Refining a nanobody against a bacteriophage Gp15 family protein

The target is a bacteriophage Gp15 family protein from Oscillospiraceae, or possibly one domain of it. The binder is a nanobody of 126 residues.

Target sequence: MIGALPKALTVNGKIYSIYSDYRVALLIFSMCNDDTLNDKAKTYGCIQLLYKHHDQIPNSDLYEAAEQAKWFLDGGDMPKSKRQPKPLINWDQDEGIIFPALNKVAGKEIREIDYMHWWTVLGLFNEIGEGLYSNVINIRYKLAHNKKLSKGEQDFYRNNKELIDIKVKLTAEEQDELDFINNLL

Starting nanobody: QVQLVESGGGLVQAGGSLRLSCAASGRISSNYAIGWFRQAPGKEREIVGAILLLIDRTYYADSVRGRVTISRDYAQNTVYLQMNSLKPEDTAVYYCAAVRQYLFLIRMQNGEADYWGQGTQVTVSS

Modelled complex:
């Protein structure tokens, strides 16, 4: 149906309602960025967060349920930008620059709206023009692929290194291990 | 760093009601689940319920279902536990706790959290 936004997914011929608001998608991506969770935990957590009645999904259907969730979270069949390899976006770190860019496209503060479909937010994201956020992502892309930065990009990177470099959160144990190693040097 | 402070505990007669408060310092933001736990003397700590702040989804343990309500005051950055029809078996130290809300299903339901309050005593006399 033209203009319809999915609020349910079909899994082995059965229709399951989903939480289609963008905030649930962001929560799932935040979980996927948590290195303390293995892939099985992330997959099960994704199903439990997305499907309203996840407990009604038979164990034999969980693989397809996960594949349908991935299809939904990736934006379904929407046109996608080329060169979106591994996540150059960290929604937790980038919140402060992503929402201003989305709000500029939307003409309003989208976080004050009670419900907005995930694909609507993806549509806004795809229409982001030049600005702080797009410059951050472009530089991250070039650095990840060993491409040369222009003189303007080098100046921007030097002046915004803290914003551009993706921060890795360390557990207490990882921080203690890092401190121990540094003290040996 | 997140600090959680419980208040509202005390002595109450069986059948009575109490409202506990969990005030958070700093930015306990929309990325957290806030849970209530209780620990009776000589027993393990158990979950009472939780709220997932980003999506306003609540959870209640079966042992208290229908007798408790969890709510939030965004202006005061506070989560409340309203307890009704109190029984002597509800006597415990009550703790609020916080974890990233995507960890609620994996960790908090199993008695785990990243941050804990100091607790507030609830005593229900017969």
């Amino acid at each position: 149906m033209i203009g319809a936004l999915p609020k349910a997914l079909t899994v082995n011929g059965k229709i399951y309602s989903i939480y289609s608001d963008y905030r649930v998608a962001l929560l799932i991506f935040s979980m996927c960025n948590d290195d303390t969770l293995n892939d099985k935990a992330k997959t099960y957590g994704c199903i439990q967060l997305l499907y309203k009645h996840h407990d009604q999904i038979p164990n034999s259907d969980l693989y397809e349920a996960a594949e349908q969730a991935k299809w939904f979270l990736d934006g379904g069949d929407m046109p996608k930008s080329k060169r979106q390899p591994k996540p150059l976006i960290n929604w937790d770190q980038d919140e402060g620059i992503i929402f201003p860019a989305l709000n500029k496209v939307a003409g309003k503060e989208i976080r004050e709206i009670d419900y907005m479909h995930w694909w609507t937010v993806l549509g806004l994201f795809n229409e982001i023009g030049e600005g702080l956020y797009s410059n951050v992502i472009n530089i991250r892309y070039k650095l990840a692929h060993n491409k040369k930065l222009s003189k303007g990009e080098q100046d921007f990177y030097r002046n915004n290194k803290e914003l551009i470099d993706i921060k890795v959160k360390l557990t207490a144990e990882e921080q203690d291990e890092l401190d121990f190693i540094n003290n040996l040097l | 760093q997140v600090q959680l402070v419980e208040s509202g505990g005390g002595l109450v007669q069986a059948g009575g009601s109490l409202r506990l408060s969990c005030a958070a310092s700093g930015r306990i933001s929309s990325n957290y689940a806030i849970g209530w736990f209780r620990q009776a003397p000589g027993k393990e700590r158990e979950i009472v319920g939780a709220i997932l702040l980003l999506i306003d989804r609540t959870y209640y343990a079966d042992s208290v279902r229908g007798r408790v309500t969890i709510s939030r005051d965004y202006a005061q950055n506070t989560v409340y536990l309203q307890m009704n029809s109190l029984k002597p078996e509800d006597t415990a130290v009550y703790y609020c706790a916080a974890v990233r809300q995507y960890l609620f299903l994996i960790r908090m339901q199993n008695g785990e959290a990243d941050y804990w309050g100091q607790g507030t005593q609830v005593t229900v006399s017969s």

The site is largely helical, with adjoining loops. It mixes nonpolar target residues, such as Val24, Leu27, Met31, Leu37 and Leu49, with polar and charged ones, such as Arg23, Ser30, Asp34, Gln48 and Asp92. The nanobody meets it mainly through its CDR2 and CDR3 loops. Numbering runs sequentially along each chain and follows no antibody scheme.

All structures and outcomes here are computed from models of the interface, and none is measured. Each mutant is built on and compared with the template, the best design up to that point.

Mutant 1. The binder's Gln101, in CDR3, rests against target Leu27. Does glutamate in place of Gln101 strengthen the binder's hold on the target? Result: Yes, predicted binding strengthens, and this mutant becomes the template. Glu101 keeps the Leu27 contact, while target Asp92 gains a hydrogen bond from binder Asn31 and a salt bridge with binder Arg100. The benefit seems indirect, perhaps because the new charge helps orient neighboring Arg100.

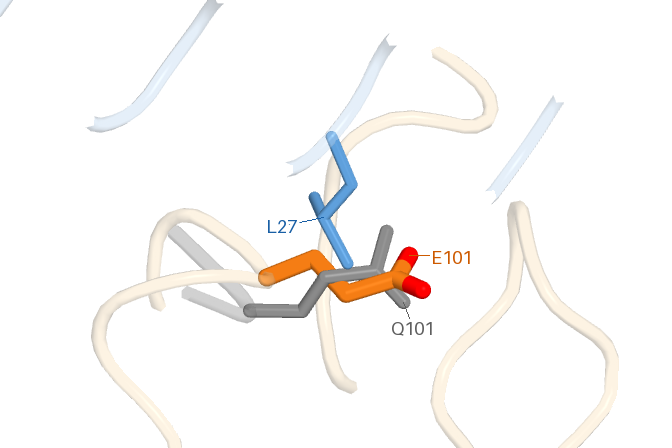
Glutamate in place of Gln101 beside target Leu27, with the old side chain gray, the new one orange and target residues blue, as in all the close-ups. Only one of the repeated predictions is pictured each time, with dashes for its possible hydrogen bonds; the text goes by what most predictions agree on, which may be fewer bonds.

Mutant 2. In CDR2, binder Arg57 lies against target Tyr19 and hydrogen-bonds to the backbone of target Leu49. Does lysine in place of Arg57 damage the interface? Result: Yes, predicted binding suffers greatly, and the template stands. The mutant finds no reliable placement on the target. Lysine keeps the positive charge, so what matters is probably arginine's longer reach and flat, hydrogen-bonding guanidinium group.

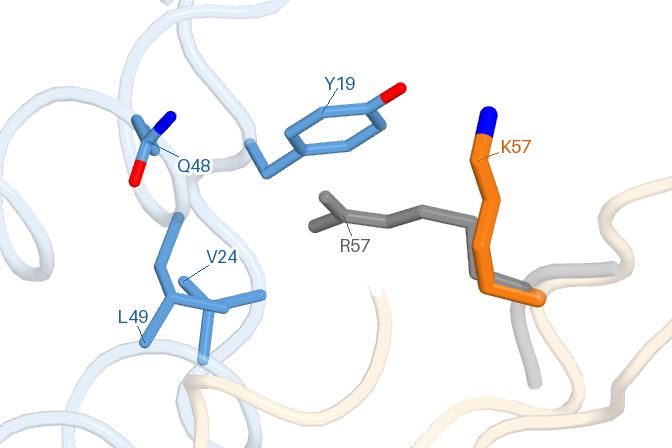
Lysine in place of Arg57, laid onto the template's pose, with target Tyr19, Val24, Gln48 and Leu49.

Mutant 3. The binder's Ile106, in CDR3, only grazes target Leu37. Is leucine in place of Ile106 a good or bad idea for binding? Result: A good idea, as predicted affinity rises, and the change is carried forward. Leu106 brushes target Ala41, Gly45 and Gln48, although binder Asn31 loses its bond to target Asp92. Leucine's different branching may fit this helical surface more easily, but such light contacts explain little.

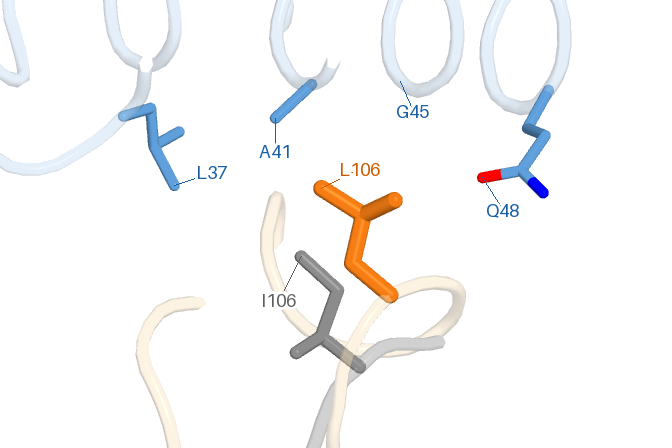
Leucine in place of Ile106, with target Leu37, Ala41, Gly45 and Gln48.

Mutant 4. In CDR2, binder Ile55 sits against target Arg23, Val24 and Leu27, and binder Arg57 against target Tyr19. Do phenylalanine in place of Ile55 and tyrosine in place of Arg57 together tighten the hold? Result: No, modelled binding is far weaker, and both changes are dropped. No dependable bound arrangement emerges. The rings may crowd the loop, or the arginine may be missed; this mutant cannot separate the two.

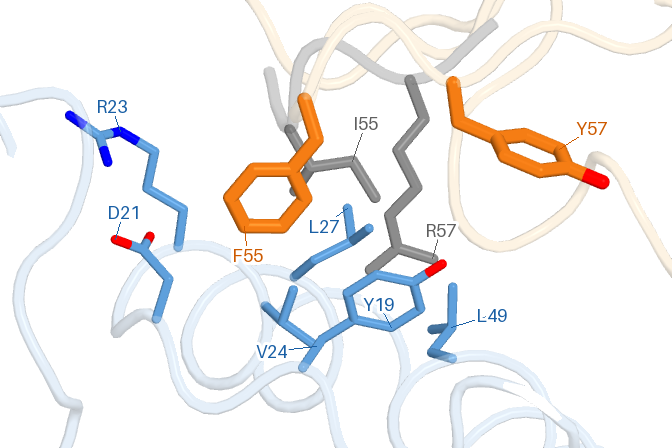
Phenylalanine in place of Ile55 and tyrosine in place of Arg57, with target Tyr19, Asp21, Arg23, Val24, Leu27 and Leu49.

Mutant 5. In CDR3, binder Leu105 leans on target Gln48, and binder Leu106 skims target Ala41, Gly45 and Gln48. Do tyrosine in place of Leu105 and asparagine in place of Leu106 harm the interface? Result: No, binding is predicted to benefit, and both changes enter the template. Tyr105 covers target Gln48 and Leu49, while Asn106 lightly meets target Leu37 and Ala41. Binder Arg57 gains a hydrogen bond to the Gln48 backbone, and binder Arg100 loses one to target Ser30. The broader ring plausibly helps, but so far the credit belongs to the pair.

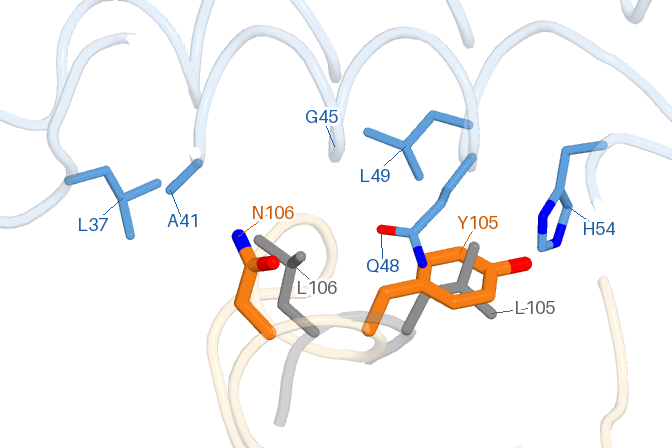
Tyrosine in place of Leu105 and asparagine in place of Leu106, with target Leu37, Ala41, Gly45, Gln48, Leu49 and His54.

Mutant 6. The binder's Leu52, in CDR2, makes no lasting contact with the target. Is tryptophan in place of Leu52 a good or bad idea? Result: A bad idea, as predicted binding drops, so Leu52 stays. Trp52 just reaches target Leu27 and Leu49, but binder Leu54 and Ile55 both lose touch with Leu27. The bulky ring appears to displace better contacts than it makes.

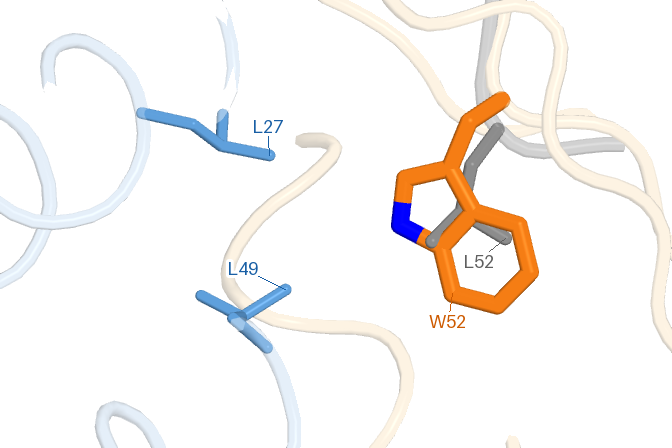
Tryptophan in place of Leu52, with target Leu27 and Leu49.

Mutant 7. The binder's Tyr105 lies across target Gln48 and Leu49. Does leucine in place of Tyr105, with Asn106 retained, strengthen the hold? Result: No, computed binding gets weaker, and the template keeps its tyrosine. Leu105 reaches only Gln48, and binder Arg57 loses its bond to the Gln48 backbone. This reversal isolates a contribution from tyrosine, probably because its ring spans more of the surface.

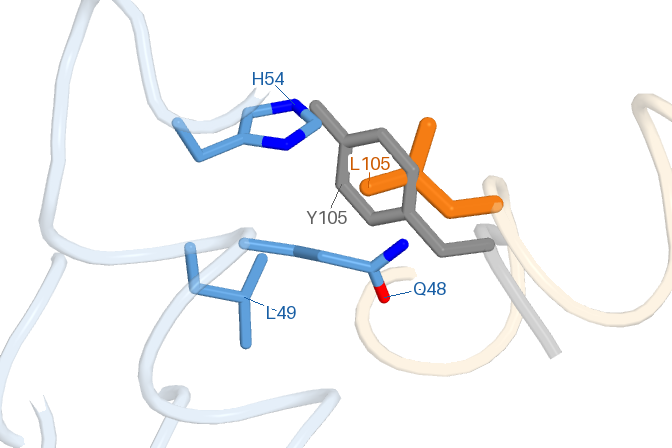
Leucine in place of Tyr105, with target Gln48, Leu49 and His54.

Mutant 8. In CDR3, binder Tyr102 nestles among target Leu27, Ser30, Met31, Asp34 and Leu37 and hydrogen-bonds to Asp34. Does isoleucine in place of Tyr102 damage the interface? Result: Yes, predicted binding suffers severely, so Tyr102 remains. The nanobody docks differently, with Ile102 against target Leu26. Lacking both ring and hydroxyl, isoleucine presumably cannot anchor the loop in its former spot.

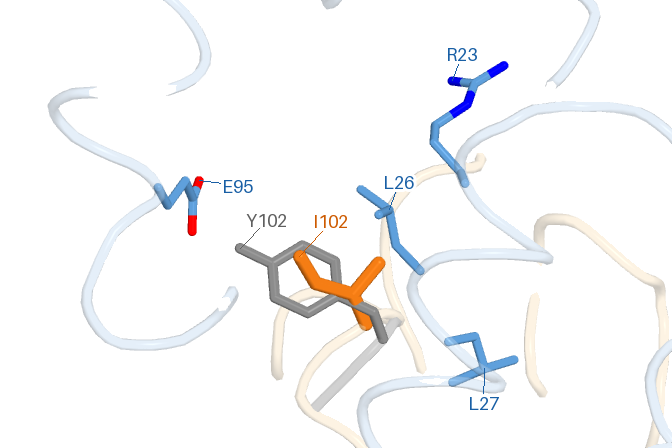
Isoleucine in place of Tyr102, with the template laid onto the mutant's pose, beside target Arg23, Leu26, Leu27 and Glu95.

Mutant 9. The binder's Arg107, in CDR3, has no persistent partner on the target. Is aspartate in place of Arg107 good or bad for binding? Result: Bad, with a large predicted drop, and the template is unchanged. Asp107 finds no partner either, yet the nanobody shifts. Binder Arg100 gains a salt bridge with target Asp34, while binder Arg57 loses its bonds to the backbone of target Gln48 and Leu49. A negative charge here may disturb the loop or be repelled by the target's acidic residues.

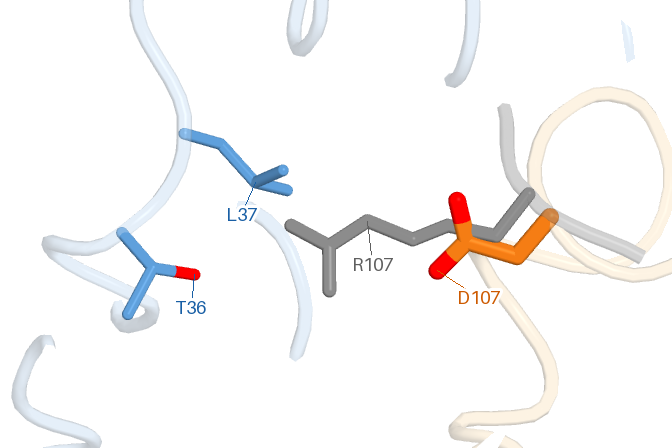
Aspartate in place of Arg107, with target Thr36 and Leu37.

Mutant 10. The binder's Asn106 makes only glancing contact with target Leu37 and Ala41. Does alanine in place of Asn106 strengthen the hold? Result: No, predicted binding stays roughly where it was, and the template keeps Asn106. Ala106 still brushes Leu37, which suggests that the asparagine's amide contributes little.

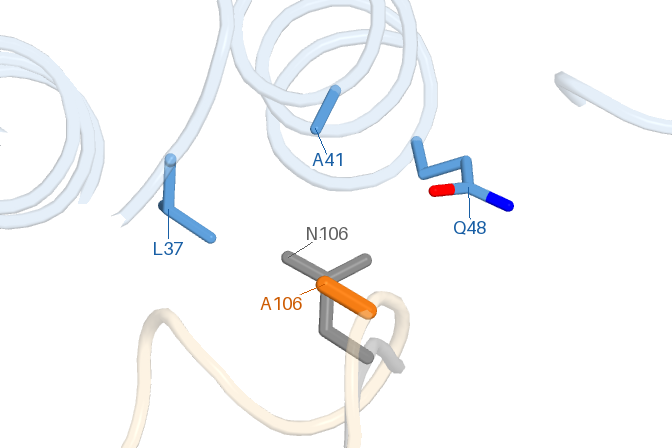
Alanine in place of Asn106, with target Leu37, Ala41 and Gln48.

Mutant 11. Binder Arg57 touches target Tyr19 and bonds to the backbone of target Gln48 and Leu49, while binder Leu103, in CDR3, rests on target Leu37. Do tyrosine in place of Arg57 and glutamine in place of Leu103 hurt the interface? Result: Yes, modelled binding suffers badly, and neither change is kept. Tyr57 makes no stable contact, and Gln103 merely skims target Asp34. Binder Ile55 leaves target Leu27, though binder Arg100 regains its bond to target Ser30. Losing the backbone bonds and the leucine pairing could both be costly, in unknown shares.

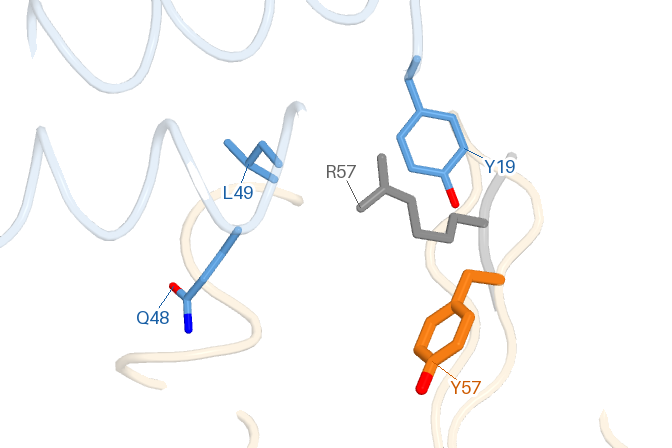
Tyrosine in place of Arg57, with target Tyr19, Gln48 and Leu49.

Mutant 12. The binder's Leu103 makes a nonpolar contact with target Leu37. Is tryptophan in place of Leu103 a good or bad idea? Result: A bad idea, as predicted affinity falls steeply, so Leu103 stays. Trp103 keeps the Leu37 contact and hydrogen-bonds to target Asp34, and binder Arg100 bonds to target Ser30. These contacts do not explain the loss, though the large ring may fit awkwardly.

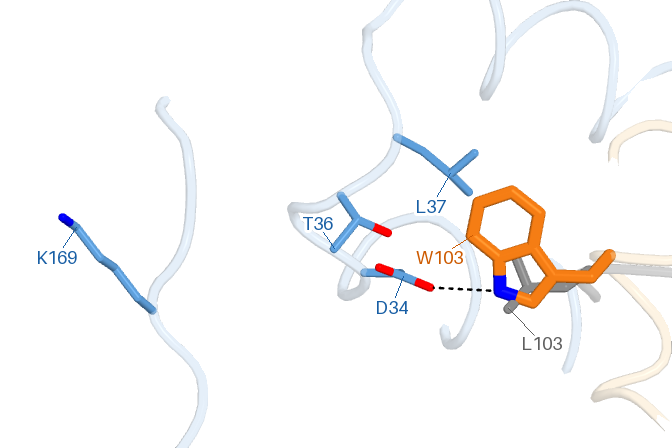
Tryptophan in place of Leu103, with target Asp34, Thr36, Leu37 and Lys169.

Mutant 13. The template's Arg107 does not regularly touch the target. Does serine in place of Arg107 tighten the hold? Result: No, computed binding is about level, and the template stands. Ser107 also stays clear of the target. The positive charge thus seems dispensable, and aspartate's cost more likely comes from adding a negative one.

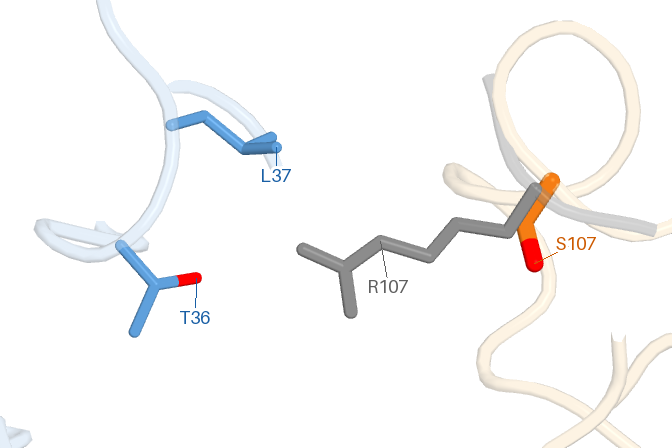
Serine in place of Arg107, with target Thr36 and Leu37.

Mutant 14. The binder's Tyr102 sets its ring among target Leu27, Ser30, Met31, Asp34 and Leu37, with a hydrogen bond to Asp34. Does phenylalanine in place of Tyr102 damage the interface? Result: Yes, binding is expected to suffer, and the tyrosine is retained. The nanobody takes another orientation, with Phe102 against target Leu26, Glu95 and Phe99. Only the hydroxyl is missing, so its bond to Asp34 probably helps fix the pose. The ring seems to count too, since isoleucine fares worse still.

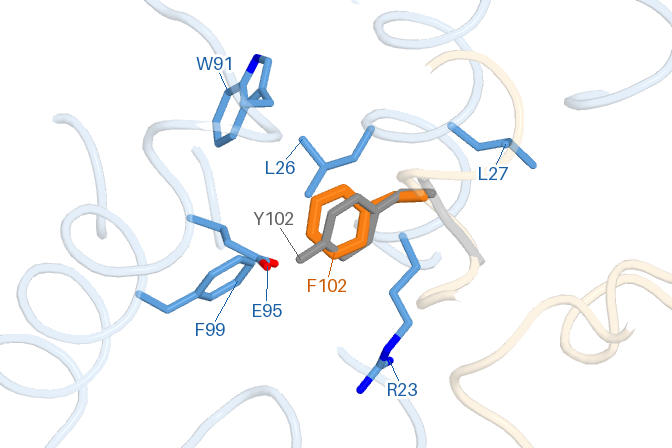
Phenylalanine in place of Tyr102, with the template laid onto the mutant's pose, beside target Arg23, Leu26, Leu27, Trp91, Glu95 and Phe99.

Mutant 15. The binder's Asn106 sits at the fringe of target Leu37 and Ala41. Is glycine in place of Asn106 good or bad for binding? Result: Bad, as predicted binding drops, so Asn106 remains. Gly106 has no regular target contact, binder Ile55 loses target Leu27, and binder Arg57 loses its bond to the target's Leu49 backbone. Because alanine is tolerated, glycine's extra flexibility is a plausible cause.

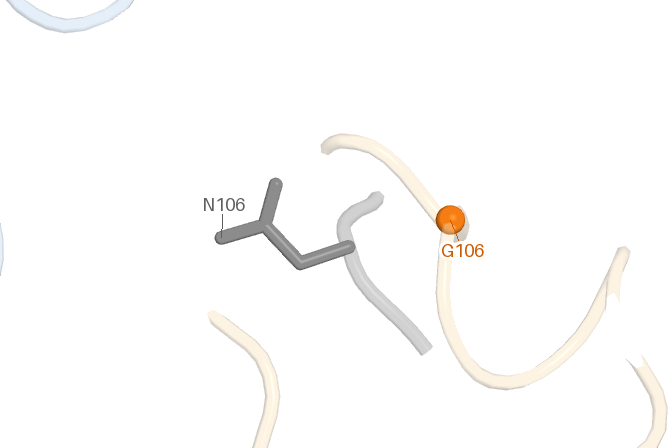
Glycine in place of Asn106, with the template laid onto the mutant's pose and no target residue near enough to draw.

Mutant 16. The binder's Ile55 lies against target Arg23, Val24 and Leu27. Does valine in place of Ile55 strengthen the hold? Result: Yes, predicted binding strengthens, and this mutant becomes the template. Val55 moves to target Tyr19, and binder Leu54 picks up target Val24. Binder Arg57 gives up Tyr19 and its bonds to the Gln48 and Leu49 backbone, bonding instead to the backbone of target Lys52. Binder Arg100 regains its bond to target Ser30. The smaller side chain may let CDR2 settle more comfortably.

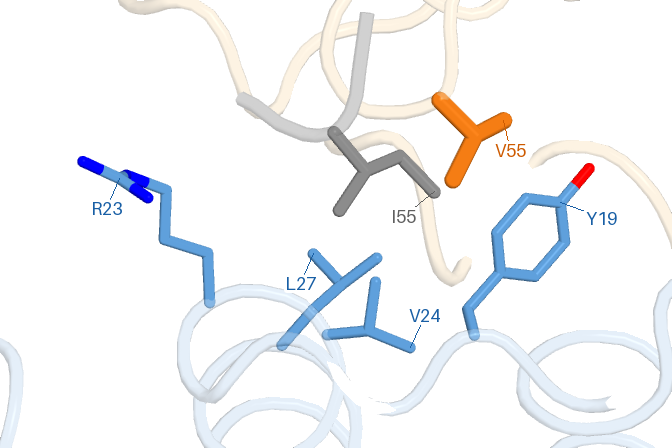
Valine in place of Ile55, with target Tyr19, Arg23, Val24 and Leu27.

Mutant 16 is the best design overall, carrying Val55, Glu101, Tyr105 and Asn106. It is predicted to bind far better than the starting nanobody, and its interface is modelled with confidence.

Final nanobody: QVQLVESGGGLVQAGGSLRLSCAASGRISSNYAIGWFRQAPGKEREIVGAILLLVDRTYYADSVRGRVTISRDYAQNTVYLQMNSLKPEDTAVYYCAAVREYLFYNRMQNGEADYWGQGTQVTVSS

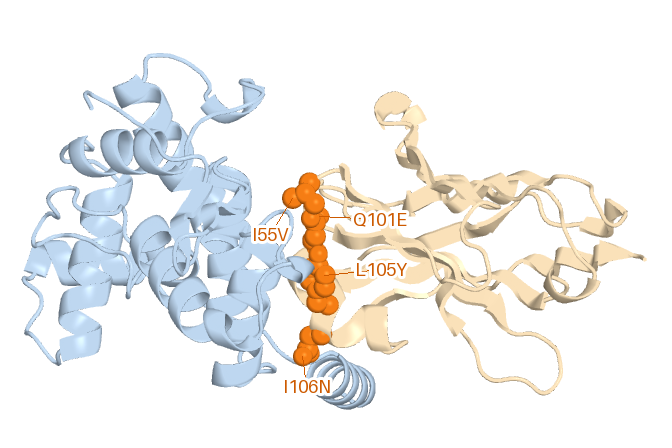
The whole final complex, with the target pale blue, the binder pale orange and side chains that differ from the start as orange spheres.

What does this target want from a binder? In CDR3, the predictions favor tyrosine at 102, with its ring in the patch around target Leu27, Met31 and Leu37 and its hydroxyl on Asp34. They favor leucine at 103 against target Leu37, and tyrosine at 105, which in the final design covers target Gln48, Leu49 and His54 and hydrogen-bonds to His54. Glutamate is preferred over glutamine at 101, beside an Arg100 that bonds to target Ser30 and Asp92.

In CDR2, they favor a compact valine at 55 against target Tyr19 and an arginine at 57 that can reach the target's backbone, with binder Leu54 covering target Arg23, Val24 and Leu27. Binder positions 106 and 107 are more forgiving, accepting alanine and serine respectively. The predictions argue against replacing Tyr102 or Arg57, even with close relatives, and against tryptophan at 52 or 103, glycine at 106 and aspartate at 107.